# Reshaping a minibinder for an Enterococcus DUF7448 protein

The target is a DUF7448 domain-containing protein from Enterococcus, and the sequence used here may be just one of its domains. The binding site spans strands and loops, mixing aromatic side chains with acidic and basic ones.

Target sequence: MWKDYVSLKELKKDLIFKKIVEWSESELILEDGTKLEVVCSEYDCCAYAGGEFKNVKLDAVITDIKIFDKGKRGYNGDGHTSYAEVVVYHNRNEIAKAKCTANDGNGGYYYSVCALKVKDKLCVVTDA

Starting design, a helical minibinder of 78 residues: QSPFEELKALYRDGRDEEFARRLGIESDEEIKRRMRELKRAISERNREAKRAIEGDLSEAEREAVFLEAFREFVAAQQ

Computed backbone of the complex, before any changes:
């Protein structure tokens, strides 16, 4: 069964006004134990998706999250990769960023979805 | 080149916005949603075909599955 996705506005409800207390490449952990993860929520065959957080500022309160489309690139016969950035803000200041990709595999015949996950909610970041 | 082949070329080149707009899909959000639906349909047909032969698909078989799903998707937009 295919995954169901919520809007970024809906996903944010569990994150806004909470501090980031721990992080890894794949997740942020908030002061109440809530996890914001970057996951490959769907894939087929050799397609893949994912992302990595870097330079996360701890003890910063999340006030907003935005997703920026960074385009799509492909090679003849090798499939396509879409790119996006997830940016976490305190007011107008970036406090975390994840560079995300999704790829549609050999020949472009497959499919993958990079998503943000919070609890049982998924929000698409980019797909191919 | 036929209109169908032009659409296929746009999709194969990753030019999703041009492909979708030629099909009358105008908003960026709707383009992303409809493109995801197409990709899922292709994947589902690939899985069904693999199950039917109890094995992996050749490139020719993958192309046939793709074209079947692609034709249905294009027709559904018009």
């Amino acid at each position: 069964m295919w995954k169901d996705y919520v809007s970024l506005k809906e996903l944010k409800k569990d994150l806004i006004f909470k501090k980031i207390v721990e992080w890894s490449e794949s997740e942020l952990i908030l002061e109440d134990g809530t996890k914001l993860e970057v996951v490959c929520s769907e894939y087929d065959c050799c397609a893949y998706a994912g992302g990595e957080f870097k330079n996360v500022k701890l003890d910063a309160v999340i006030t907003d999250i935005k997703i920026f489309d960074k385009g799509k690139r492909g090679y003849n016969g090798d499939g396509h990769t879409s790119y996006a950035e997830v940016v976490v803000y305190h007011n107008r200041n970036e406090i975390a960023k994840a560079k995300c990709t999704a790829n549609d595999g050999n020949g472009g015949y497959y499919y993958s979805v990079c998503a943000l996950k919070v609890k049982d909610k998924l929000c698409v970041v980019t797909d191919a | 080149q036929s209109p169908f082949e032009e659409l296929k070329a746009l999709y194969r080149d990753g030019r999703d916005e041009e492909f979708a707009r030629r099909l009358g899909i105008e908003s960026d959000e709707e383009i992303k949603r409809r493109m995801r639906e197409l990709k899922r349909a292709i994947s589902e047909r690939n899985r069904e075909a693999k199950r039917a032969i109890e094995g992996d698909l050749s490139e020719a078989e993958r192309e046939a599955v793709f074209l079947e799903a692609f034709r249905e998707f294009v027709a559904a937009q018009q």

All structures and binding outcomes here are computed predictions, with no experimental measurements behind them. Each candidate makes one swap in the baseline, meaning the best design so far, and is compared with it.

## 1. p.Asp13Phe

The prediction for p.Asp13Phe is a probably neutral change. In helix 1, the binder's Asp13 only grazes target His80, whereas phenylalanine rests against target Asn76. A ring beside a polar loop residue seems to bring no net benefit, and the starting design remains the baseline.

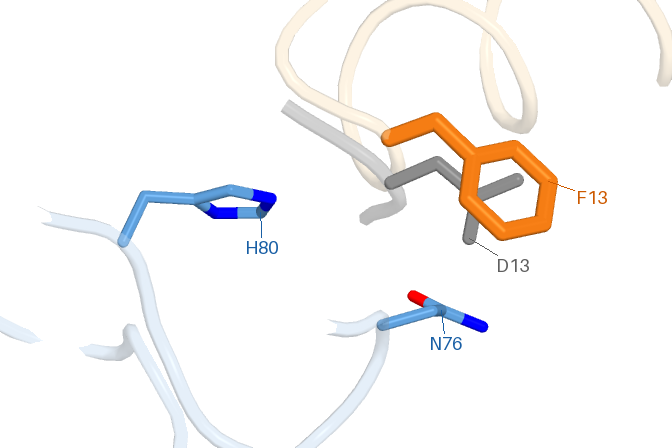
The p.Asp13Phe swap, with the old side chain in gray, the new one in orange, and target Asn76 and His80 in blue. Each close-up shows one of several predicted models, with close polar atoms joined by dashes; the discussion ignores those that don't recur across predictions.

## 2. p.Lys39Ala

With p.Lys39Ala, predicted binding deteriorates sharply versus the baseline. The binder's Lys39, in helix 3, forms a salt bridge with target Asp104 and lies against target Tyr111 and Ala128. The alanine variant cannot be placed reliably on the target. Shortening lysine to a methyl group removes both its charge and its packing surface, which plausibly explains the loss. The swap is dropped.

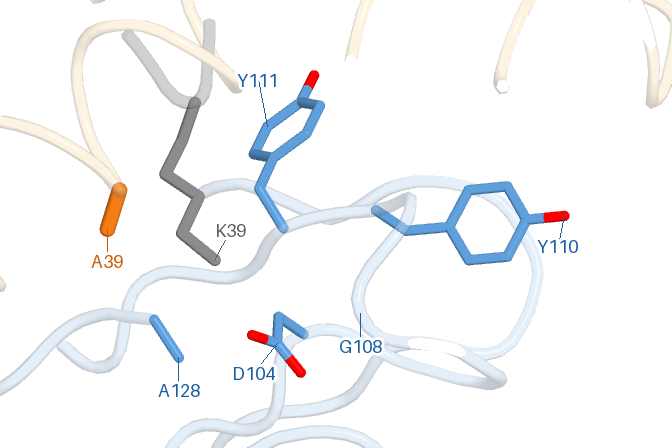
The p.Lys39Ala swap near target Asp104, Tyr111 and Ala128.

## 3. p.Tyr11Met

If p.Tyr11Met is made, the binder is expected to bind less well. Its Tyr11, in helix 1, merely brushes target Gly108, yet with methionine the binding arrangement becomes uncertain. So faint a contact does not explain the result, although the ring might help support the binder's own fold. Tyr11 stays.

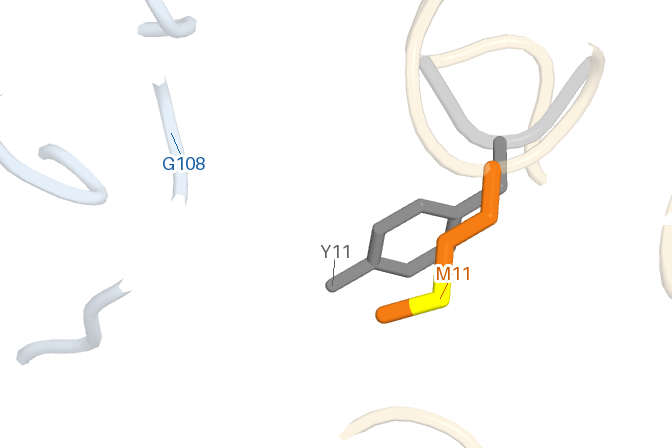
The p.Tyr11Met swap beside target Gly108.

## 4. p.Ser43Arg

Modelling marks p.Ser43Arg as probably a much worse binder. Ser43, in the binder's helix 3, hydrogen-bonds to target Asp44 and nestles against it and target Trp2. Arginine might look like a natural partner for aspartate, but no convincing complex emerges. The likely problem is that a long side chain does not fit where serine does. The baseline is unchanged.

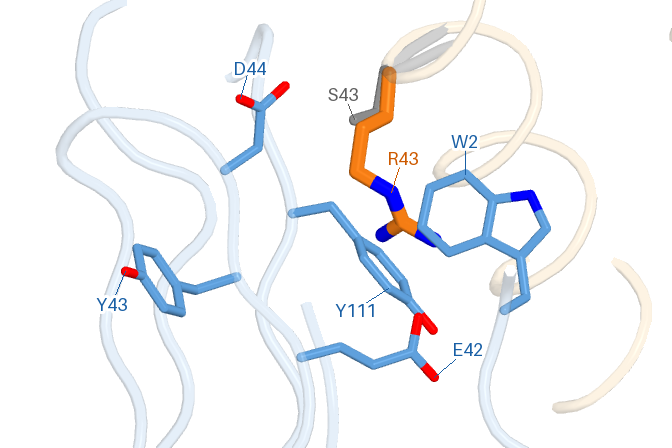
The p.Ser43Arg variant laid onto the earlier design's pose, near target Trp2, Glu42 and Asp44.

## 5. p.Lys39Arg

With p.Lys39Arg, predicted binding improves over the baseline. The new arginine in helix 3 keeps lysine's packing against target Tyr111 and Ala128, while the salt bridge moves from target Asp104 to Asp127. It also sits close to target Lys72, another positive charge. Arginine's longer reach and broad guanidinium group may pair with Asp127 well enough to outweigh that repulsion. This candidate becomes the baseline.

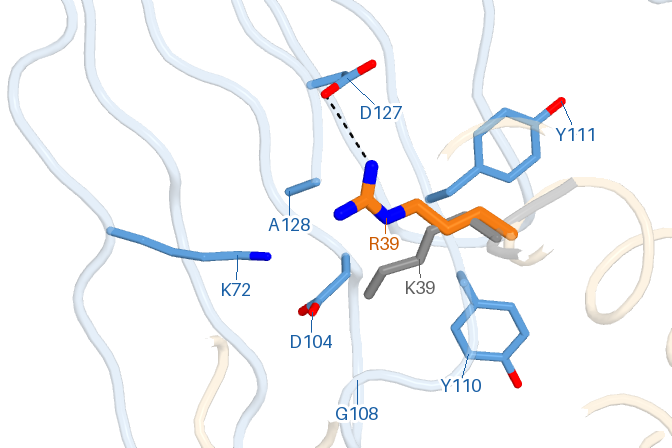
The p.Lys39Arg swap among target Lys72, Asp104, Tyr111, Asp127 and Ala128.

## 6. p.Ser43Tyr

If p.Ser43Tyr is made, the binder is predicted to bind far more weakly. In the current baseline, its Ser43 hydrogen-bonds to target Asp44 and fits against that residue and target Tyr111. The tyrosine variant has no dependable placement. Tyrosine retains a hydroxyl but carries it at the end of a bulky ring, so this result, like that for arginine here, suggests limited room. Ser43 is retained.

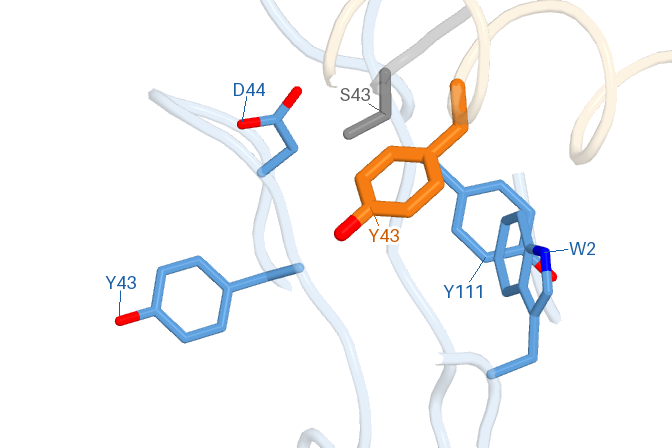
The p.Ser43Tyr swap near target Trp2, Asp44 and Tyr111.

## 7. p.Arg40Tyr

The computed verdict on p.Arg40Tyr is probably a worse binder. From helix 3, the binder's Arg40 lies against target Trp2 and Tyr111, hydrogen-bonds to the backbone of target Lys3 and forms a salt bridge with target Glu42. Tyrosine preserves the aromatic packing, but loses the backbone bond and offers Glu42 only an uncharged hydrogen-bond donor.

Elsewhere, binder Arg12 leaves target Tyr109 and bonds through its backbone to target His80, while binder Asp16 and Ile42 gain packing against target Lys72 and Tyr109, respectively. These gains apparently cannot replace arginine's polar interactions, and the swap is discarded.

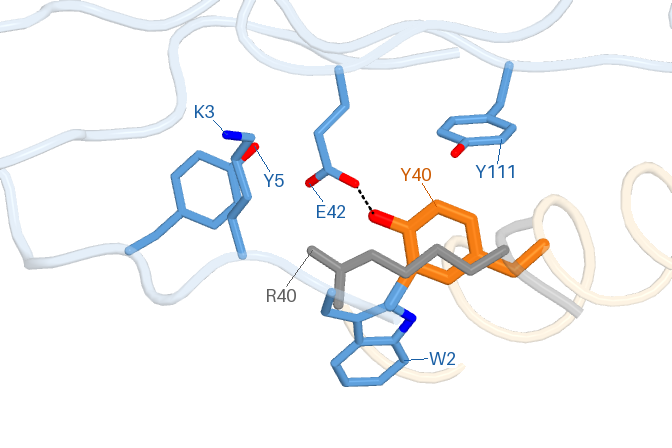
The p.Arg40Tyr swap among target Trp2, Lys3, Glu42 and Tyr111.

## 8. p.Arg40Ala

With p.Arg40Ala, modelled binding falls far below the baseline. Alanine is too short to reproduce arginine's packing against target Trp2 and Tyr111, and its side chain cannot bond to target Lys3 or Glu42. No trustworthy complex is found. The steeper drop than with tyrosine suggests that tyrosine preserves a useful part of arginine's role. Arg40 stays.

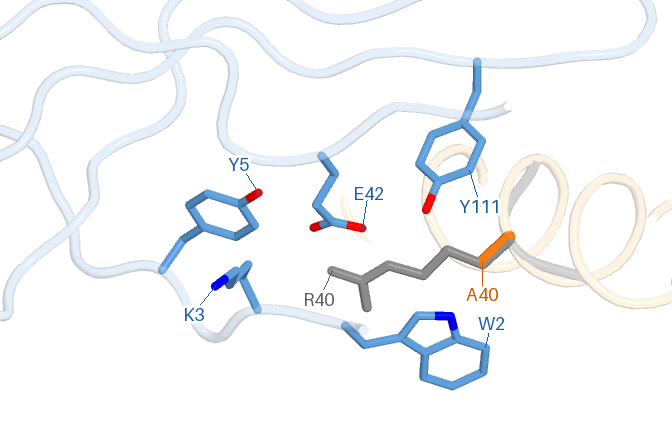
The p.Arg40Ala variant laid onto the earlier design's pose, near target Trp2, Lys3, Glu42 and Tyr111.

## 9. p.Glu63Tyr

If p.Glu63Tyr is made, the binder is expected to bind about equally well. Its Glu63, in helix 4, hydrogen-bonds to target Tyr109. The new tyrosine leans on that residue instead, and binder Glu59 also comes to rest against it. Trading a hydrogen bond for packing appears to be an even exchange, so the baseline keeps Glu63.

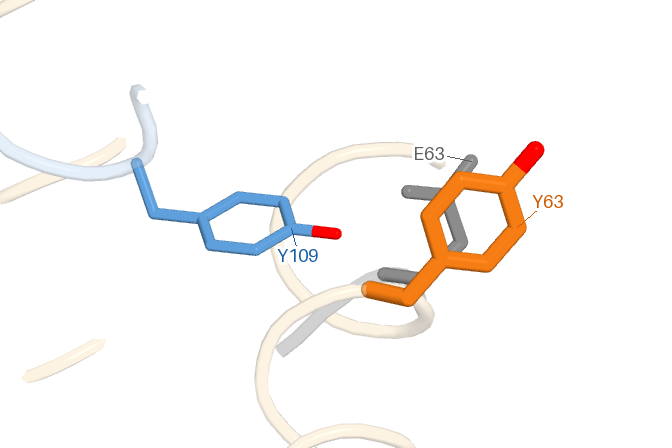
The p.Glu63Tyr swap beside target Tyr109.

## 10. p.Arg12Tyr

The prediction for p.Arg12Tyr is probably a much weaker binder. In this baseline, Arg12 of helix 1 hydrogen-bonds to the backbone of target Gly107 and lies against target Tyr109. With tyrosine, the binder's position is unresolved. A rigid, neutral ring may suit these target loops less well than a flexible, positive side chain. The swap is not kept.

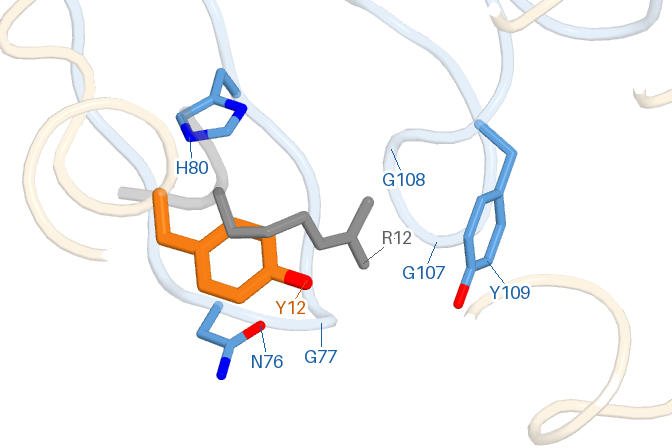
The p.Arg12Tyr swap near target Asn76, His80, Gly107 and Tyr109.

## 11. p.Arg62Leu

With p.Arg62Leu, computed binding improves on the baseline. In helix 4, the binder's Arg62 rests against target Tyr109, whereas leucine meets both Tyr109 and Tyr110. A compact hydrophobic side chain plausibly suits these rings because it can cover them without the cost of partly burying a charge.

Binder Glu59 also gains packing against target Tyr109, while binder Arg12 and Phe66 lose theirs, and Arg12 gives up its bond to the target's Gly107 backbone. Leu62 joins Arg39 in the new baseline.

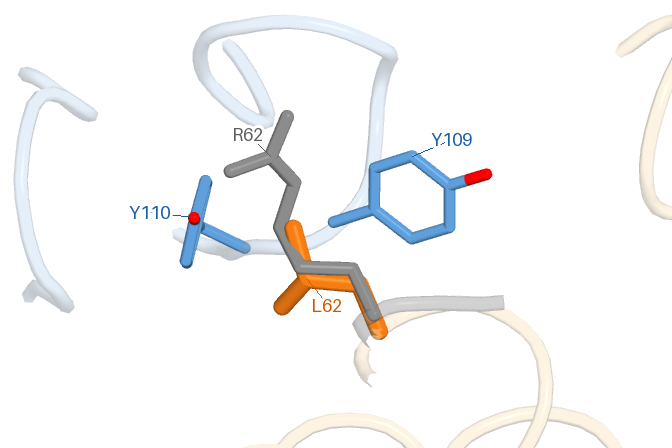
The p.Arg62Leu swap beside target Tyr109 and Tyr110.

## 12. p.Arg12Lys

If p.Arg12Lys is made, the binder is predicted to bind better. By now, its Arg12 only skims target Asn76, His80 and Tyr109, and lysine does the same, so local contacts do not explain the gain.

Farther away, binder Arg36 gains packing against target Tyr5, and binder Glu63 and Phe66 replace Glu59 against target Tyr109. Lysine may let the helices settle more favorably while preserving charge and flexibility. Lys12 is carried forward with Arg39 and Leu62.

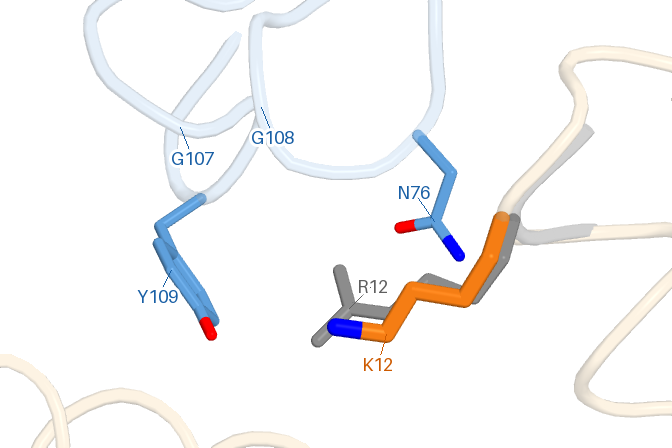
The p.Arg12Lys swap near target Asn76, Gly107, Gly108 and Tyr109.

## 13. p.Arg51Ala

Modelling marks p.Arg51Ala as probably neutral. At this position in the binder's helix 3, neither arginine nor alanine makes lasting contact with the target. Alanine is also comfortable in helices, so there is presumably little to disturb. The baseline stays as it is.

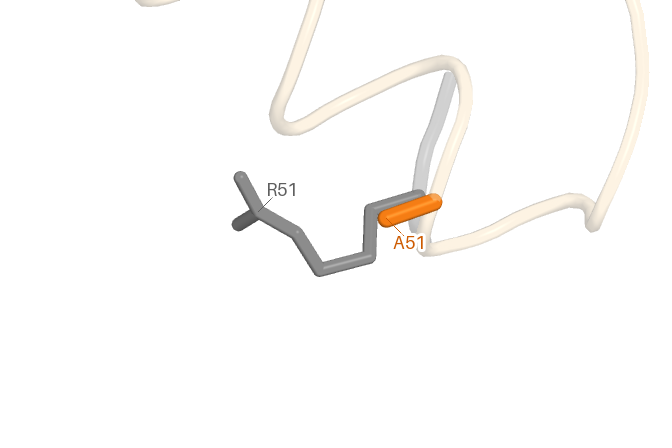
The p.Arg51Ala swap, with no target residue close enough to be drawn.

## 14. p.Arg40Met

With p.Arg40Met, predicted binding deteriorates greatly versus the baseline. Methionine still lies against target Trp2 and Tyr111, but the bond to the target's Lys3 backbone and the salt bridge with its Glu42 disappear.

Binder Arg36 also loses its salt bridge with target Asp127. The backbone hydrogen bond to target His80 passes from binder Asp13 to Lys12, and binder Asn46 gains a bond to the target's Tyr109 backbone. These shifts complicate the picture, but packing alone appears insufficient at position 40. The swap is dropped.

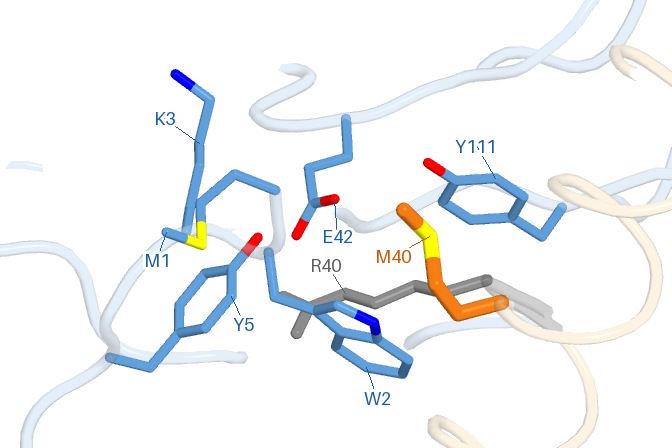
The p.Arg40Met swap among target Trp2, Lys3, Glu42 and Tyr111.

## 15. p.Asp13Pro

If p.Asp13Pro is made, the binder is expected to bind much less well. The backbone of its Asp13 now hydrogen-bonds to target His80, and the proline variant yields no reliable bound structure. Proline lacks an amide hydrogen and restricts backbone geometry, so it may distort this part of helix 1. The earlier tolerance of phenylalanine also points to backbone shape more than lost charge. Asp13 remains.

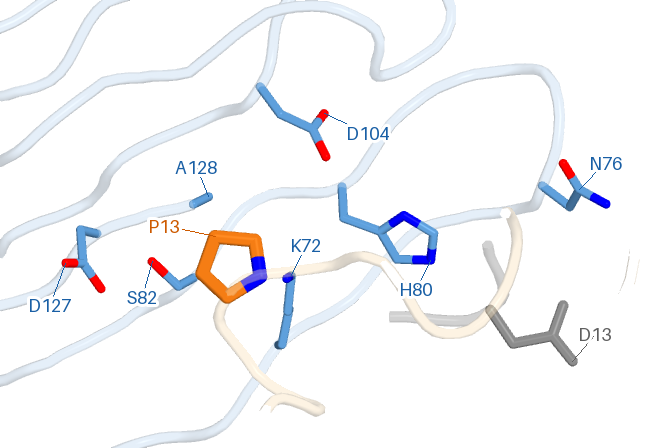
The p.Asp13Pro variant laid onto the earlier design's pose, near target Lys72, Asn76 and His80.

## 16. p.Arg39Asn

The computed verdict on p.Arg39Asn is probably a far worse binder. The binder's Arg39 pairs with target Asp127 and lies along target Tyr111 and Ala128, whereas the asparagine variant cannot be positioned with any certainty. Like alanine, asparagine is short and uncharged, supporting the inference that this position needs reach, positive charge or both. Arg39 is kept.

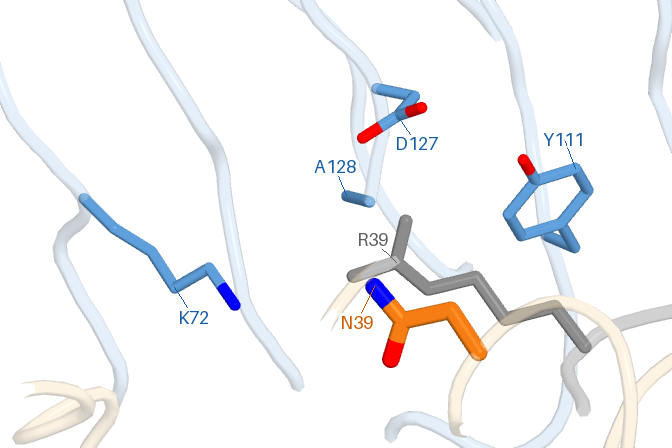
The p.Arg39Asn swap among target Lys72, Tyr111, Asp127 and Ala128.

## 17. p.Arg47Lys

With p.Arg47Lys, predicted binding holds steady versus the baseline. In helix 3, the binder's Arg47 makes only glancing contact with target Trp2, and lysine makes similarly light contact with target Asp44. A swap that conserves charge at the edge of the interface seems to matter little, and it is not adopted.

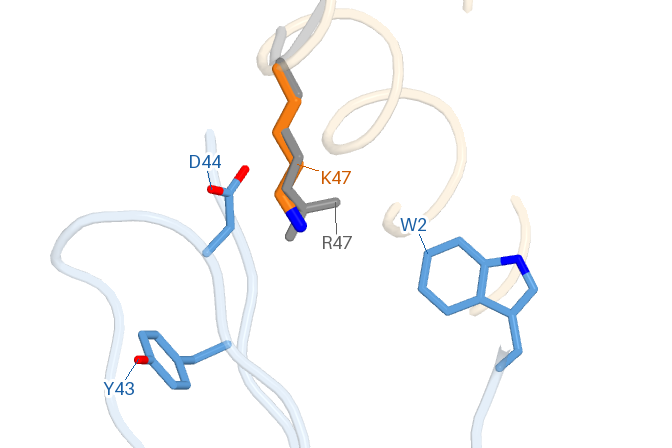
The p.Arg47Lys swap near target Trp2, Tyr43 and Asp44.

## 18. p.Arg40Asn

If p.Arg40Asn is made, the binder is predicted to bind far worse. No well-defined complex is obtained. Asparagine can form hydrogen bonds, but it is neutral and probably too short to pass along target Trp2 and Tyr111 and reach target Lys3 and Glu42 as arginine does. The baseline retains Arg40.

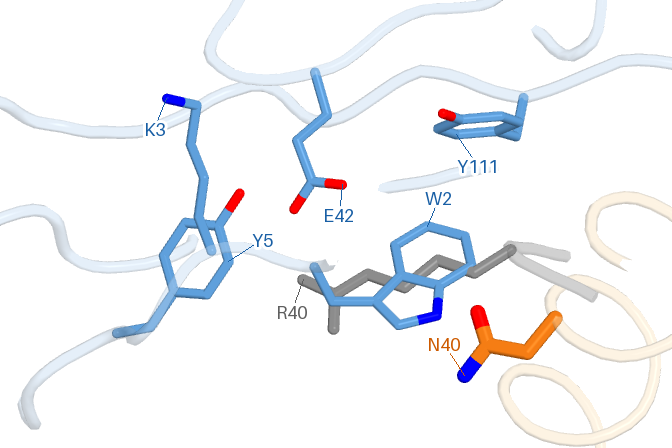
The p.Arg40Asn swap among target Trp2, Lys3, Glu42 and Tyr111.

## The final design and what the target wants

The best design is candidate 12, which combines p.Lys39Arg, p.Arg62Leu and p.Arg12Lys. It is predicted to bind far better than the starting design, and its interface is modelled with confidence.

Final sequence: QSPFEELKALYKDGRDEEFARRLGIESDEEIKRRMRELRRAISERNREAKRAIEGDLSEAELEAVFLEAFREFVAAQQ

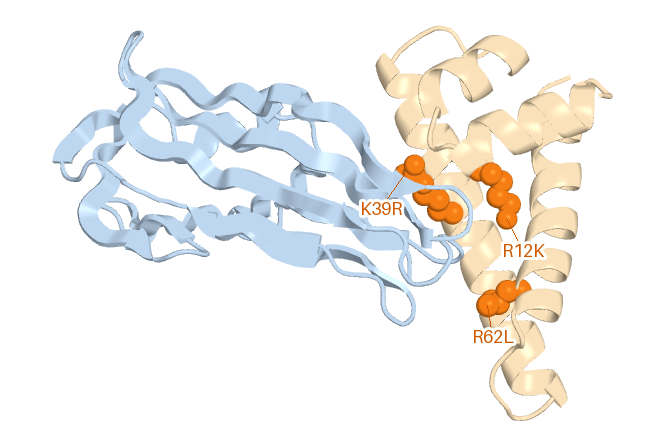
The whole final complex, with the target in pale blue, the binder in pale orange and the side chains that differ from the start as orange spheres.

The predictions favor an interface centered on the binder's helix 3. Arg40 combines packing against target Trp2 and Tyr111 with polar bonds to target Lys3 and Glu42, and none of the replacements tried matches it. Position 39 favors a long, positive side chain, with arginine, paired to target Asp127, ahead of lysine. Position 43 favors a small hydrogen-bonding residue, serine, beside target Asp44.

In helix 4, the predictions prefer hydrophobic leucine to arginine at position 62, against target Tyr109 and Tyr110, and accept glutamate or tyrosine at 63. In helix 1, they favor flexible, positive lysine at 12 and tyrosine over methionine at 11, though direct contacts explain neither preference. The final model also pairs binder Asp16 with target Lys72, binder Arg36 with target Tyr5 and Asp127, binder Glu44 with target Trp2, and binder Phe66 with target Tyr109, but no swap tests these positions.

The predictions argue against short, neutral residues at binder position 39, giving up arginine at 40, bulky residues at 43, tyrosine at 12 and proline at 13.